# Editing a nanobody against the MutT pyrophosphatase

The target is the 8-oxo-dGTP pyrophosphatase MutT (NUDIX family) from Acidimicrobiales.

Target sequence: MTEPNWREATRGLVIDEDDRLLMVKYVFPSGDVRWGTPGGGLDPGEDHIVGLHRELHEELGLTGATIGPHVWDRRHLFPMLTGHDGQRERYFLVRVGHFDPVPAIGWEQMRAEFLHDVRWWTVDELDASPESCIPNRLTTHLRTLLTDGPPPSPIDISD

Starting nanobody, numbered sequentially along the chain: QVQLVESGGGLVQPGGSLRLSCAASGFSITKFWMYWVRQAPGKGPEWLSHMSKDGSLIKYTDSVKGRFTISRDNAKNTLYLQMNSLKPDDTAVYYCVALFEGVGEINYWGQGTQVTVSS

Predicted starting complex, target first:
């Protein structure tokens, strides 16, 4: 078996002074809904930090943020067909002052990519929500991060 | 309603050609990675080929490289698989799959079309 062809992705744990997490909402044509962290796949030759700055600007209108430590790794194989393909994500802590996100690419382009909302969540709201959040066990990992601070090396949060 | 419908399968002699079509409705194929997969009797699913959302990345499994060609027509919202130099080992049900590789790992499957290669 050959190694999977990894799609490299970069994600931001964008957290304000009150420990709220900024999440993005996907609504797919089938009606499926997922909440995730801002970010996305790297462009060819792009490093994770440069890619994260680009994605935070596109999806949130955020510029000039200091990208903090790489705290989590997540790998997943694309289901059922994809012993050859998968995604590897690096998650970075991004501490910011609270702001109202406005996507730099505009809501028409956001919805063309199935993005329908951007919202600040408290950890308690996330824990109580029936809505699907990615990564799995997000609130467990997030509480550990908020309590213990950044780990000395990234934690593998793969399912 | 999200749907993928494969067509163009059938019975063909070894060395022959078929062109499979996969018509998508309820979504744009340009927003998904598009895959061809087959399942032969008594075997698990086998990935054959895929195409990235913008069409710029195309890959094939070794057993079909040079014989099969993936393409699409965005105006018709349709994916194609041109199959040349068909062999009895290509006998299978062929499926079209749409995969969103971002958050949520959403995938949609067609019902499949039968390809039989027999003398």
């Amino acid at each position: 078996m050959t190694e999977p062809n990894w799609r490299e992705a970069t994600r931001g744990l964008v957290i304000d002074e009150d420990d709220r997490l900024l999440m993005v909402k996907y609504v797919f044509p089938s009606g499926d809904v997922r909440w995730g962290t801002p970010g996305g796949g790297l462009d060819p030759g792009e490093d994770h930090i440069v890619g994260l700055h680009r994605e935070l600007h596109e999806e949130l209108g955020l510029t000039g943020a200091t990208i903090g430590p790489h705290v989590w790794d997540r790998r997943h194989l694309f289901p059922m067909l994809t012993g050859h393909d998968g995604q590897r994500e690096r998650y970075f802590l991004v501490r910011v002052g609270h702001f109202d996100p406005v996507p730099a690419i505009g809501w028409e382009q956001m919805r063309a990519e199935f993005l329908h909302d951007v919202r600040w969540w408290t950890v308690d709201e996330l824990d109580a929500s029936p809505e699907s959040c990615i990564p799995n066990r997000l609130t467990t990992h997030l509480r550990t991060l908020l309590t213990d601070g950044p780990p000395p090396s990234p934690i593998d949060i793969s399912d | 309603q999200v749907q993928l419908v494969e067509s163009g399968g059938g019975l063909v002699q070894p060395g022959g050609s078929l062109r499979l079509s996969c018509a998508a409705s309820g979504f744009s194929i340009t927003k998904f990675w598009m895959y061809w997969v087959r399942q032969a009797p008594g075997k698990g699913p086998e990935w054959l080929s895929h195409m990235s959302k913008d069409g710029s990345l195309i890959k094939y499994t070794d057993s079909v490289k040079g014989r099969f060609t993936i393409s699409r027509d965005n105006a018709k919202n349709t994916l194609y698989l041109q199959m040349n130099s068909l062999k009895p080992d290509d006998t299978a049900v062929y499926y079209c799959v749409a995969l969103f590789e971002g958050v949520g790992e959403i995938n949609y499957w067609g019902q499949g079309t039968q390809v039989t290669v027999s003398s």

Every structure and binding effect described here is a computed prediction, and none has been measured.

## Round 1: arginine in place of Glu105, leucine in place of Ile106

Claim: with these CDR3 edits, the nanobody binds better than the starting design. Agree or disagree?

Prediction: Disagree; it binds far worse, with no reliable pose. Glu105 originally forms a salt bridge with the target's Arg74, while Ile106 packs against the target's Phe28 and Asp32. Charge repulsion is plausible, though neither edit is tested alone here.

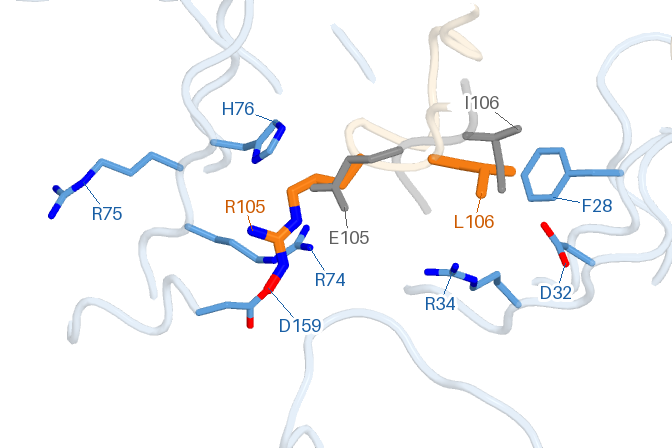
Arg105 and Leu106 near the target's Arg74 and Phe28, with old side chains gray, new ones orange and target residues blue. Each close-up shows one of several predicted models, with close polar atoms joined by dashes; the text follows the consensus of the predictions, so the two can differ.

## Round 2: glycine in place of Leu99

Does this edit cost us anything in binding?

Prediction: Yes, a great deal is lost, and the complex becomes uncertain. Leu99 in CDR3 rests against the target's Phe78. Glycine probably removes that hydrophobic contact and loosens the loop.

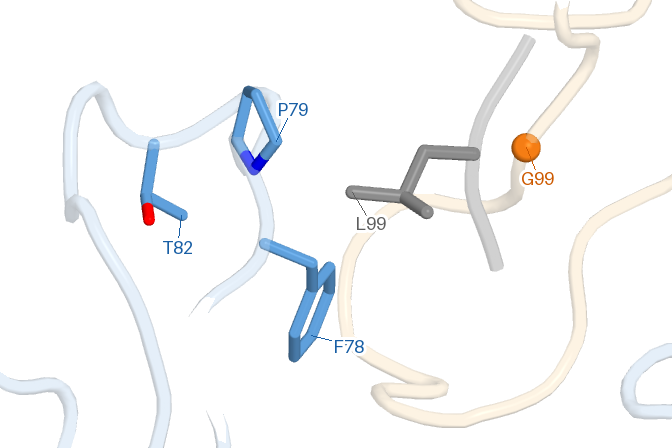
Glycine in place of Leu99, near the target's Phe78 and Pro79.

## Round 3: tyrosine in place of Glu101, histidine in place of Glu105, tryptophan in place of Tyr108

Briefly, what effect should these CDR3 edits have on binding?

Prediction: They are expected to diminish it sharply, leaving no dependable pose. Glu101 and Glu105 pair with the target's Arg7 and Arg74, and Tyr108 hydrogen-bonds to its Ser30. The edits remove both negative charges and the hydroxyl together, so their shares of the loss are unknown.

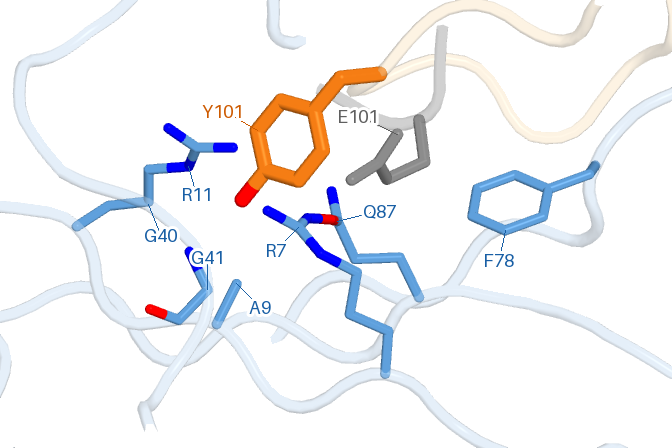
Tyrosine in place of Glu101, overlaid near the target's Arg7 and Phe78.

## Round 4: tyrosine in place of Gly102, glycine in place of Val103, tryptophan in place of Tyr108

What is the net effect on binding of these CDR3 edits?

Prediction: A large net loss, with no convincing placement of the nanobody. Gly102 lies close to the target's Arg7, Arg11 and Gln87, where tyrosine may not fit. Losing Val103's packing on the target's Tyr26 and Ile134, or Tyr108's hydrogen bond, could also contribute.

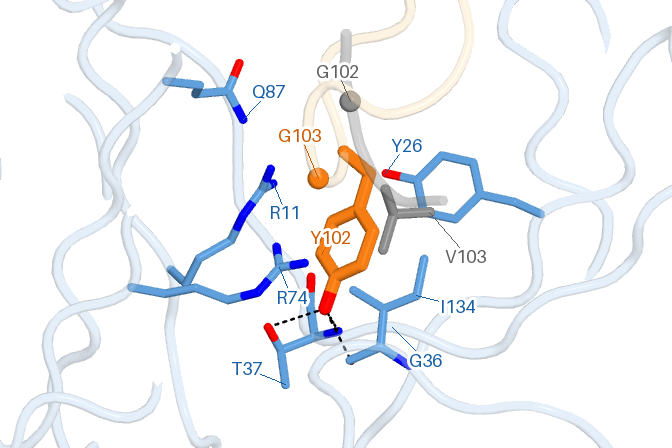
Tyr102 and Gly103 near the target's Arg11, Tyr26 and Ile134.

## Round 5: arginine in place of Lys53, asparagine in place of Ile106

How do these edits rate for binding?

Prediction: Very harmful, most likely, and the pose is unresolved. Lys53 in CDR2 only grazes the target's Glu113, and arginine keeps its charge. Asparagine puts a polar amide where Ile106 meets the target's Phe28, making it the likelier, though unproven, cause.

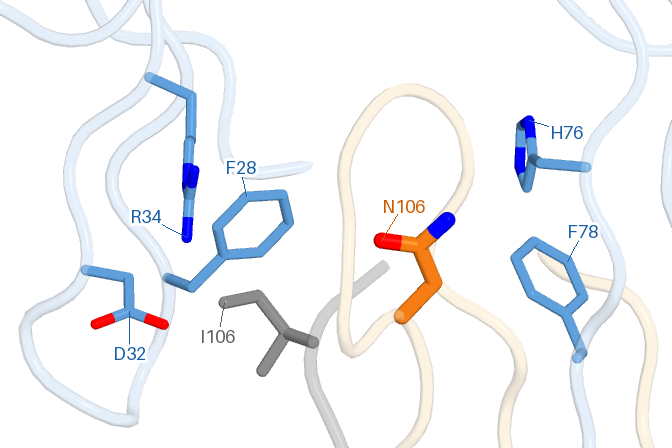
Asparagine in place of Ile106, near the target's Phe28 and Asp32.

## Round 6: proline in place of Gly104

Claim: the Pro104 variant is a better binder than the best design so far. Agree or disagree?

Prediction: Agree, it binds better. Gly104 in CDR3 only brushes the target's Arg34 and Ile134, whereas proline packs against its His76 and Phe78. The ring probably both adds nonpolar contact and stiffens the loop. Pro104 is carried forward.

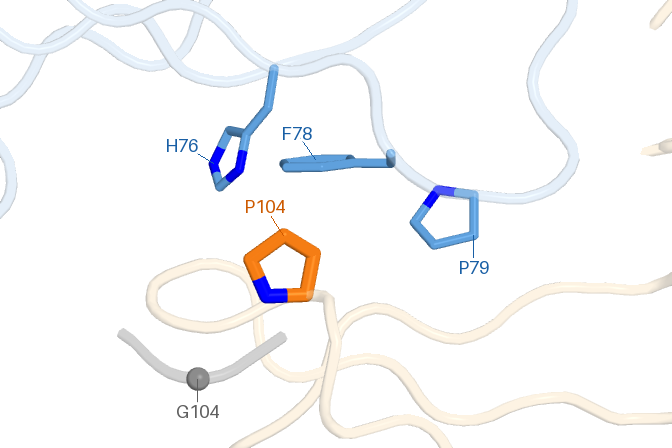
Proline in place of Gly104, overlaid near the target's His76 and Phe78.

## Round 7: valine in place of Phe100

Does this edit cost any binding?

Prediction: Yes, the cost is large, and no trustworthy pose emerges. Phe100 in CDR3 sits among the target's Tyr26, Phe28 and Phe114. Valine is hydrophobic too, but presumably too short to span this aromatic cluster.

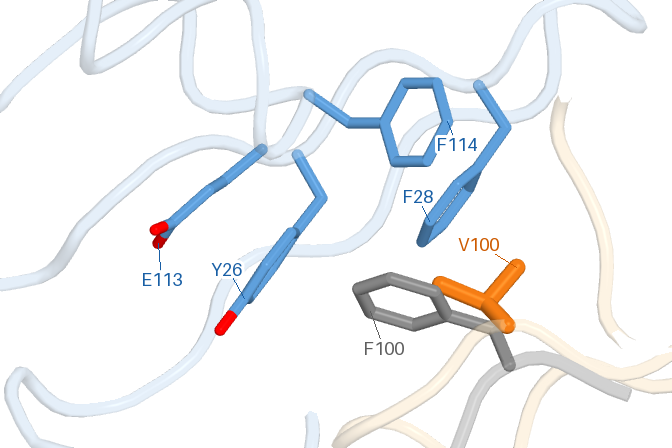
Valine in place of Phe100, near the target's Tyr26, Phe28 and Phe114.

## Round 8: serine in place of Gly102, alanine in place of Pro104

In short, what is the expected effect of this CDR3 pair?

Prediction: Binding is expected to diminish greatly, with the nanobody's position left uncertain. Alanine gives up the ring that meets the target's His76 and Phe78, while serine adds a hydroxyl near its Arg7 and Gln87. Either could be responsible.

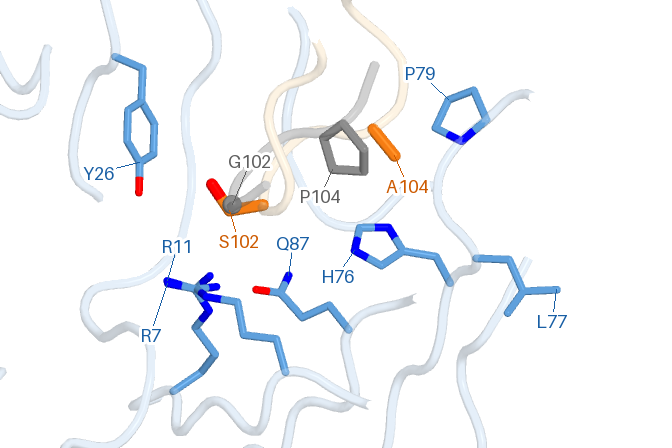
Ser102 and Ala104, overlaid near the target's Arg7, His76 and Gln87.

## Round 9: glutamine in place of Lys31, alanine in place of Gly102

What is the net effect on binding when the best design so far takes these edits?

Prediction: A net gain. In CDR1, Gln31 gives up lysine's salt bridge with the target's Glu113 but keeps the hydrogen bond to its Ala112 backbone and the packing on its Phe114. Where glycine made only faint contact, the Ala102 backbone hydrogen-bonds to the target's Arg11 and Gln87, perhaps because the loop is steadier. The binder's His50 loses a hydrogen bond to the target's Asp85. Both edits are kept and share the credit.

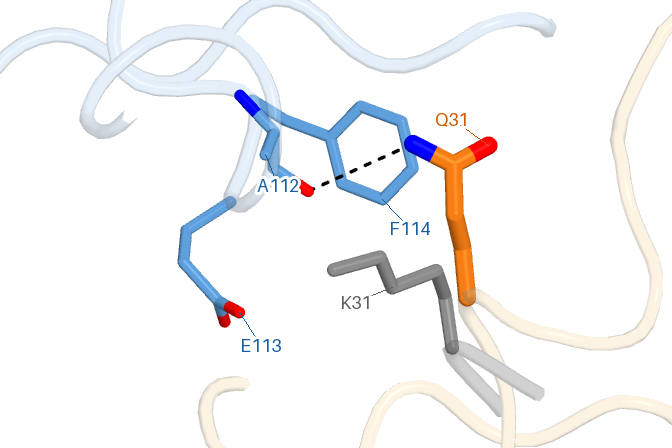
Glutamine in place of Lys31, near the target's Ala112, Glu113 and Phe114.

## Round 10: aspartate in place of Pro104

How does this edit rate for binding?

Prediction: Strongly harmful, most likely; the model settles on no pose. Aspartate replaces the ring lying against the target's His76 and Phe78 with a charged group. That probably suits this aromatic surface poorly and also relaxes the backbone.

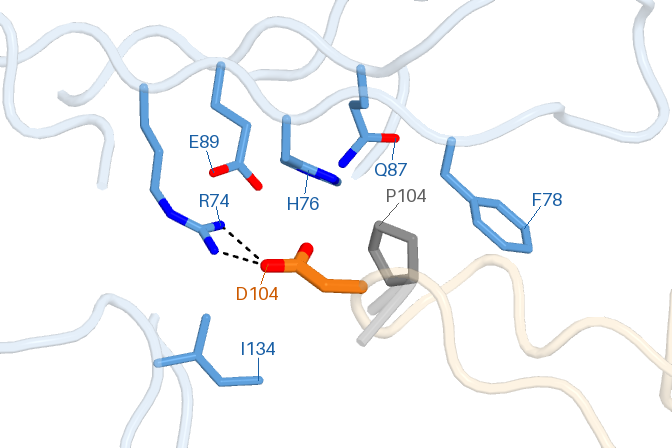
Aspartate in place of Pro104, near the target's His76, Phe78 and Glu89.

## Round 11: arginine in place of Glu105

Claim: the Arg105 variant binds better than the best design so far. Agree or disagree?

Prediction: Disagree; it binds far worse and cannot be placed reliably. Glu105 pairs with the target's Arg74 and touches its His76. This time the charge reversal is tested alone, which supports the inference that a positive side chain is unwelcome beside Arg74.

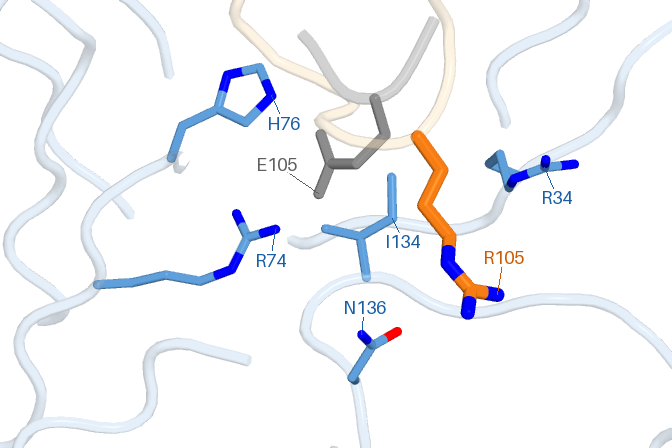
Arginine in place of Glu105, near the target's Arg34, Arg74 and His76.

## Round 12: leucine in place of Tyr35, arginine in place of Lys53, isoleucine in place of Val103

Do these edits cost us anything in binding?

Prediction: No, binding improves. Tyr35 in CDR1 packs on the target's Leu81, and leucine reaches its Met80 as well. Arg53 retains the salt bridge that lysine by now makes with the target's Glu113. Ile103, like valine, meets the target's Tyr26, Phe28 and Ile134, possibly filling the space better.

Elsewhere, the binder's Trp33 and Glu101 gain contact with the target's Phe78, and Lys59 pairs with the target's Asp85. Losses include Ala102's bond to the target's Arg11 and Glu105's packing on its His76. All three edits are carried forward, their separate effects unknown.

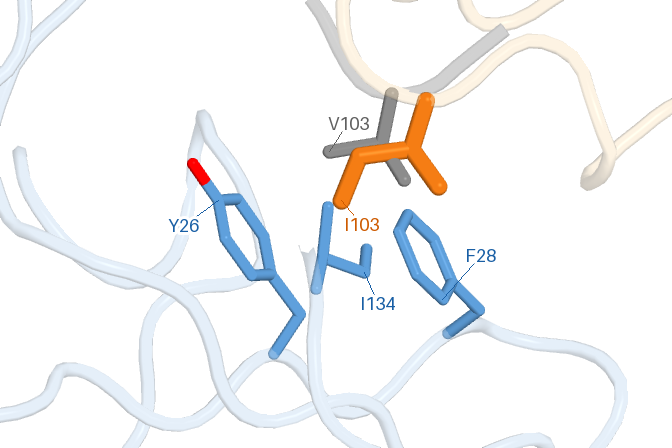
Isoleucine in place of Val103, near the target's Tyr26, Phe28 and Ile134.

## Round 13: phenylalanine in place of Ile106

Could you give a short answer on this edit's expected effect?

Prediction: It is expected to diminish binding considerably. Phenylalanine still packs on the target's Phe28 and Asp32, and the binder's Trp47 and His50 even gain contacts, so the contacts do not explain the loss. Since leucine and asparagine also appear here in poorly scoring variants, isoleucine's particular shape may matter.

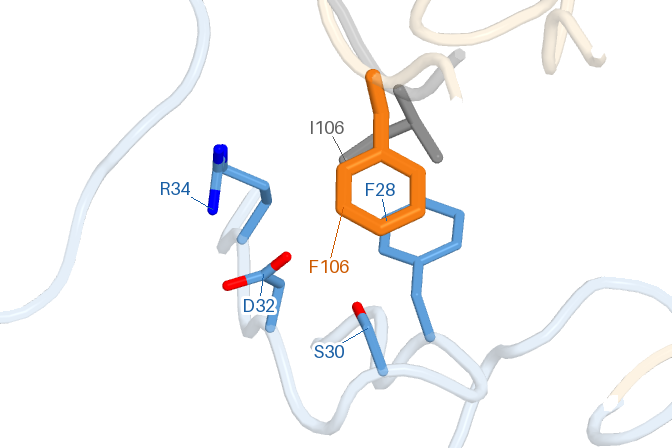
Phenylalanine in place of Ile106, near the target's Phe28 and Asp32.

## Round 14: lysine in place of Gln31, aspartate in place of Glu101, serine in place of Ala102

What is the net effect of these edits on binding?

Prediction: A large net loss. Lys31 trades the hydrogen bond to the target's Ala112 backbone for a salt bridge with its Glu113. Asp101 keeps glutamate's contacts with the target's Arg7 and Phe78, while Ser102 keeps the backbone bond to its Gln87 and adds a hydrogen bond to its Arg7. With so much preserved, the contacts offer no clear cause.

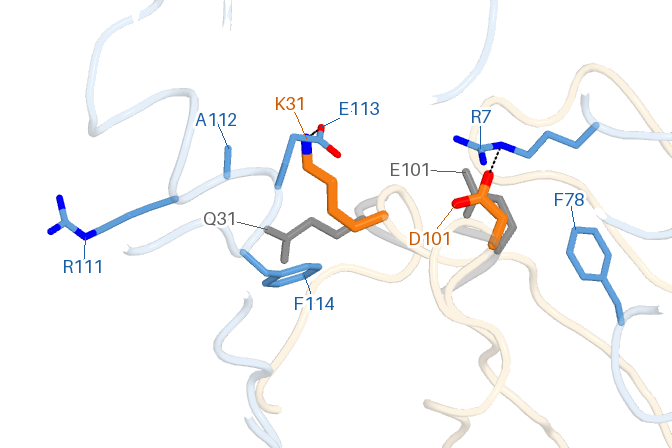
Asp101 and Lys31 near the target's Arg7, Phe78 and Glu113.

## Round 15: tryptophan in place of Leu35, methionine in place of His50

How does this pair rate for binding?

Prediction: Neutral, most likely. Trp35 keeps leucine's contact with the target's Met80 but not its Leu81. His50 in CDR2 only skims the target's Leu81 and Asp85, and methionine makes no lasting contact. Gains and losses elsewhere may offset each other. Leu35 and His50 stay.

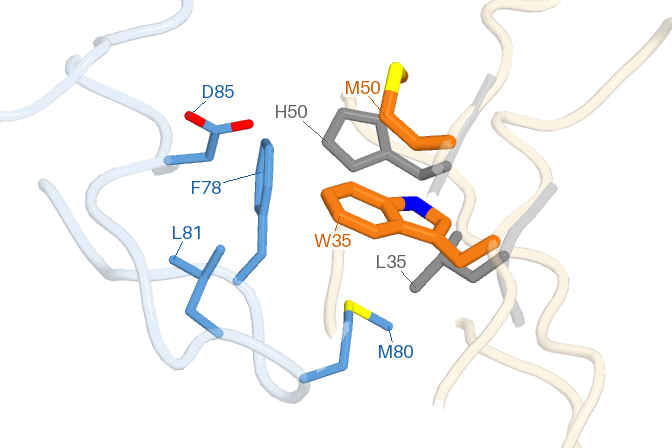
Trp35 and Met50 near the target's Met80, Leu81 and Asp85.

## Round 16: lysine in place of Gln31, serine in place of Arg53

Claim: this variant is a better binder than the best design so far. Agree or disagree?

Prediction: Disagree; it binds far worse. Ser53 loses arginine's salt bridge with the target's Glu113. Lys31 pairs with that glutamate, but without Gln31's contacts to the target's Ala112 and Phe114. The exchange appears to be a poor one, though neither edit is isolated.

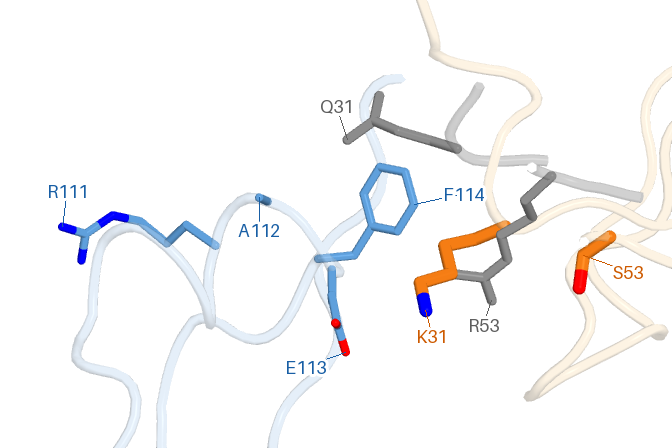
Lys31 and Ser53 near the target's Ala112, Glu113 and Phe114.

## Round 17: lysine in place of Asn107, asparagine in place of Tyr108

Do these CDR3 edits cost any binding?

Prediction: Yes, much is lost. Lys107 keeps asparagine's contact with the target's Met80 and adds its Pro79. Asn108, however, hardly reaches the target's Ser30, which tyrosine both packs against and hydrogen-bonds to. That is a plausible cause, although the added positive charge may also count.

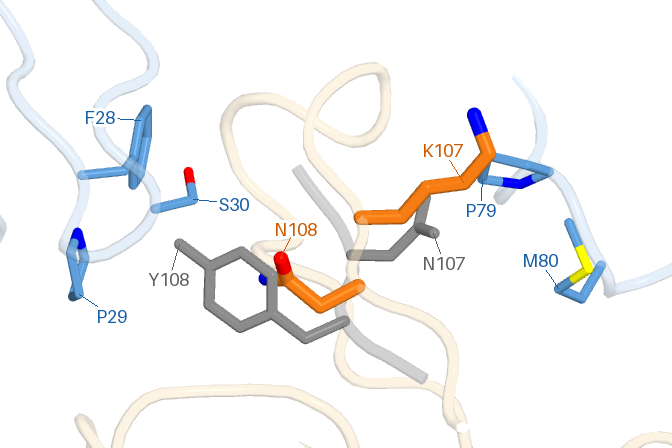
Lys107 and Asn108 near the target's Ser30, Pro79 and Met80.

## The best design and what the target wants

The overall best comes from round 12 and carries Gln31, Leu35, Arg53, Ala102, Ile103 and Pro104. It is predicted to bind far better than the start, with a confidently modelled interface.

Final sequence: QVQLVESGGGLVQPGGSLRLSCAASGFSITQFWMLWVRQAPGKGPEWLSHMSRDGSLIKYTDSVKGRFTISRDNAKNTLYLQMNSLKPDDTAVYYCVALFEAIPEINYWGQGTQVTVSS

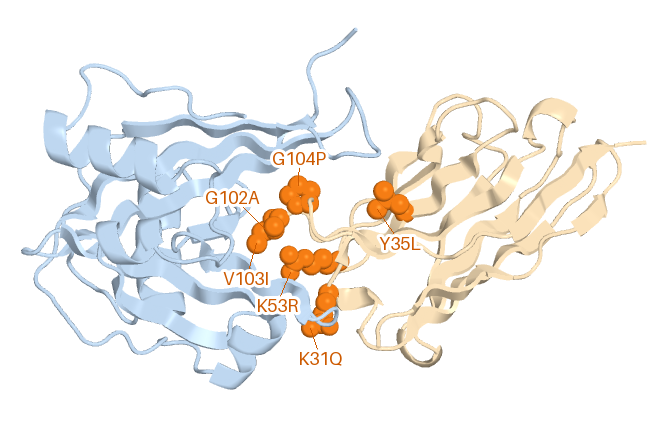
The final complex, with the target pale blue, the binder pale orange and side chains that differ from the start as orange spheres.

The predictions favor a CDR3 with closely fitted hydrophobic side chains. Single edits support Leu99 against the target's Phe78, Phe100 in its Tyr26, Phe28 and Phe114 cluster, Pro104 against its His76 and Phe78, and Ile106 against its Phe28. With less certainty, because they arrive alongside other edits, a small Ala102 suits the space by the target's Gln87, Ile103 its Tyr26 and Ile134, and Leu35 its Met80 and Leu81.

The favored polar contacts join the binder's Glu101 to the target's Arg7, Arg53 to Glu113, Lys59 to Asp85, Gln31 to the Ala112 backbone and Tyr108 to Ser30. The binder's Glu105 also seems worth keeping, although its bridge to the target's Arg74 is not evident in the final model.

In the binder, the predictions argue against shrinking Leu99 or Phe100, placing aspartate at 104 or arginine at 105, and enlarging Ile106 to phenylalanine. Extra contacts alone do not ensure better predicted binding.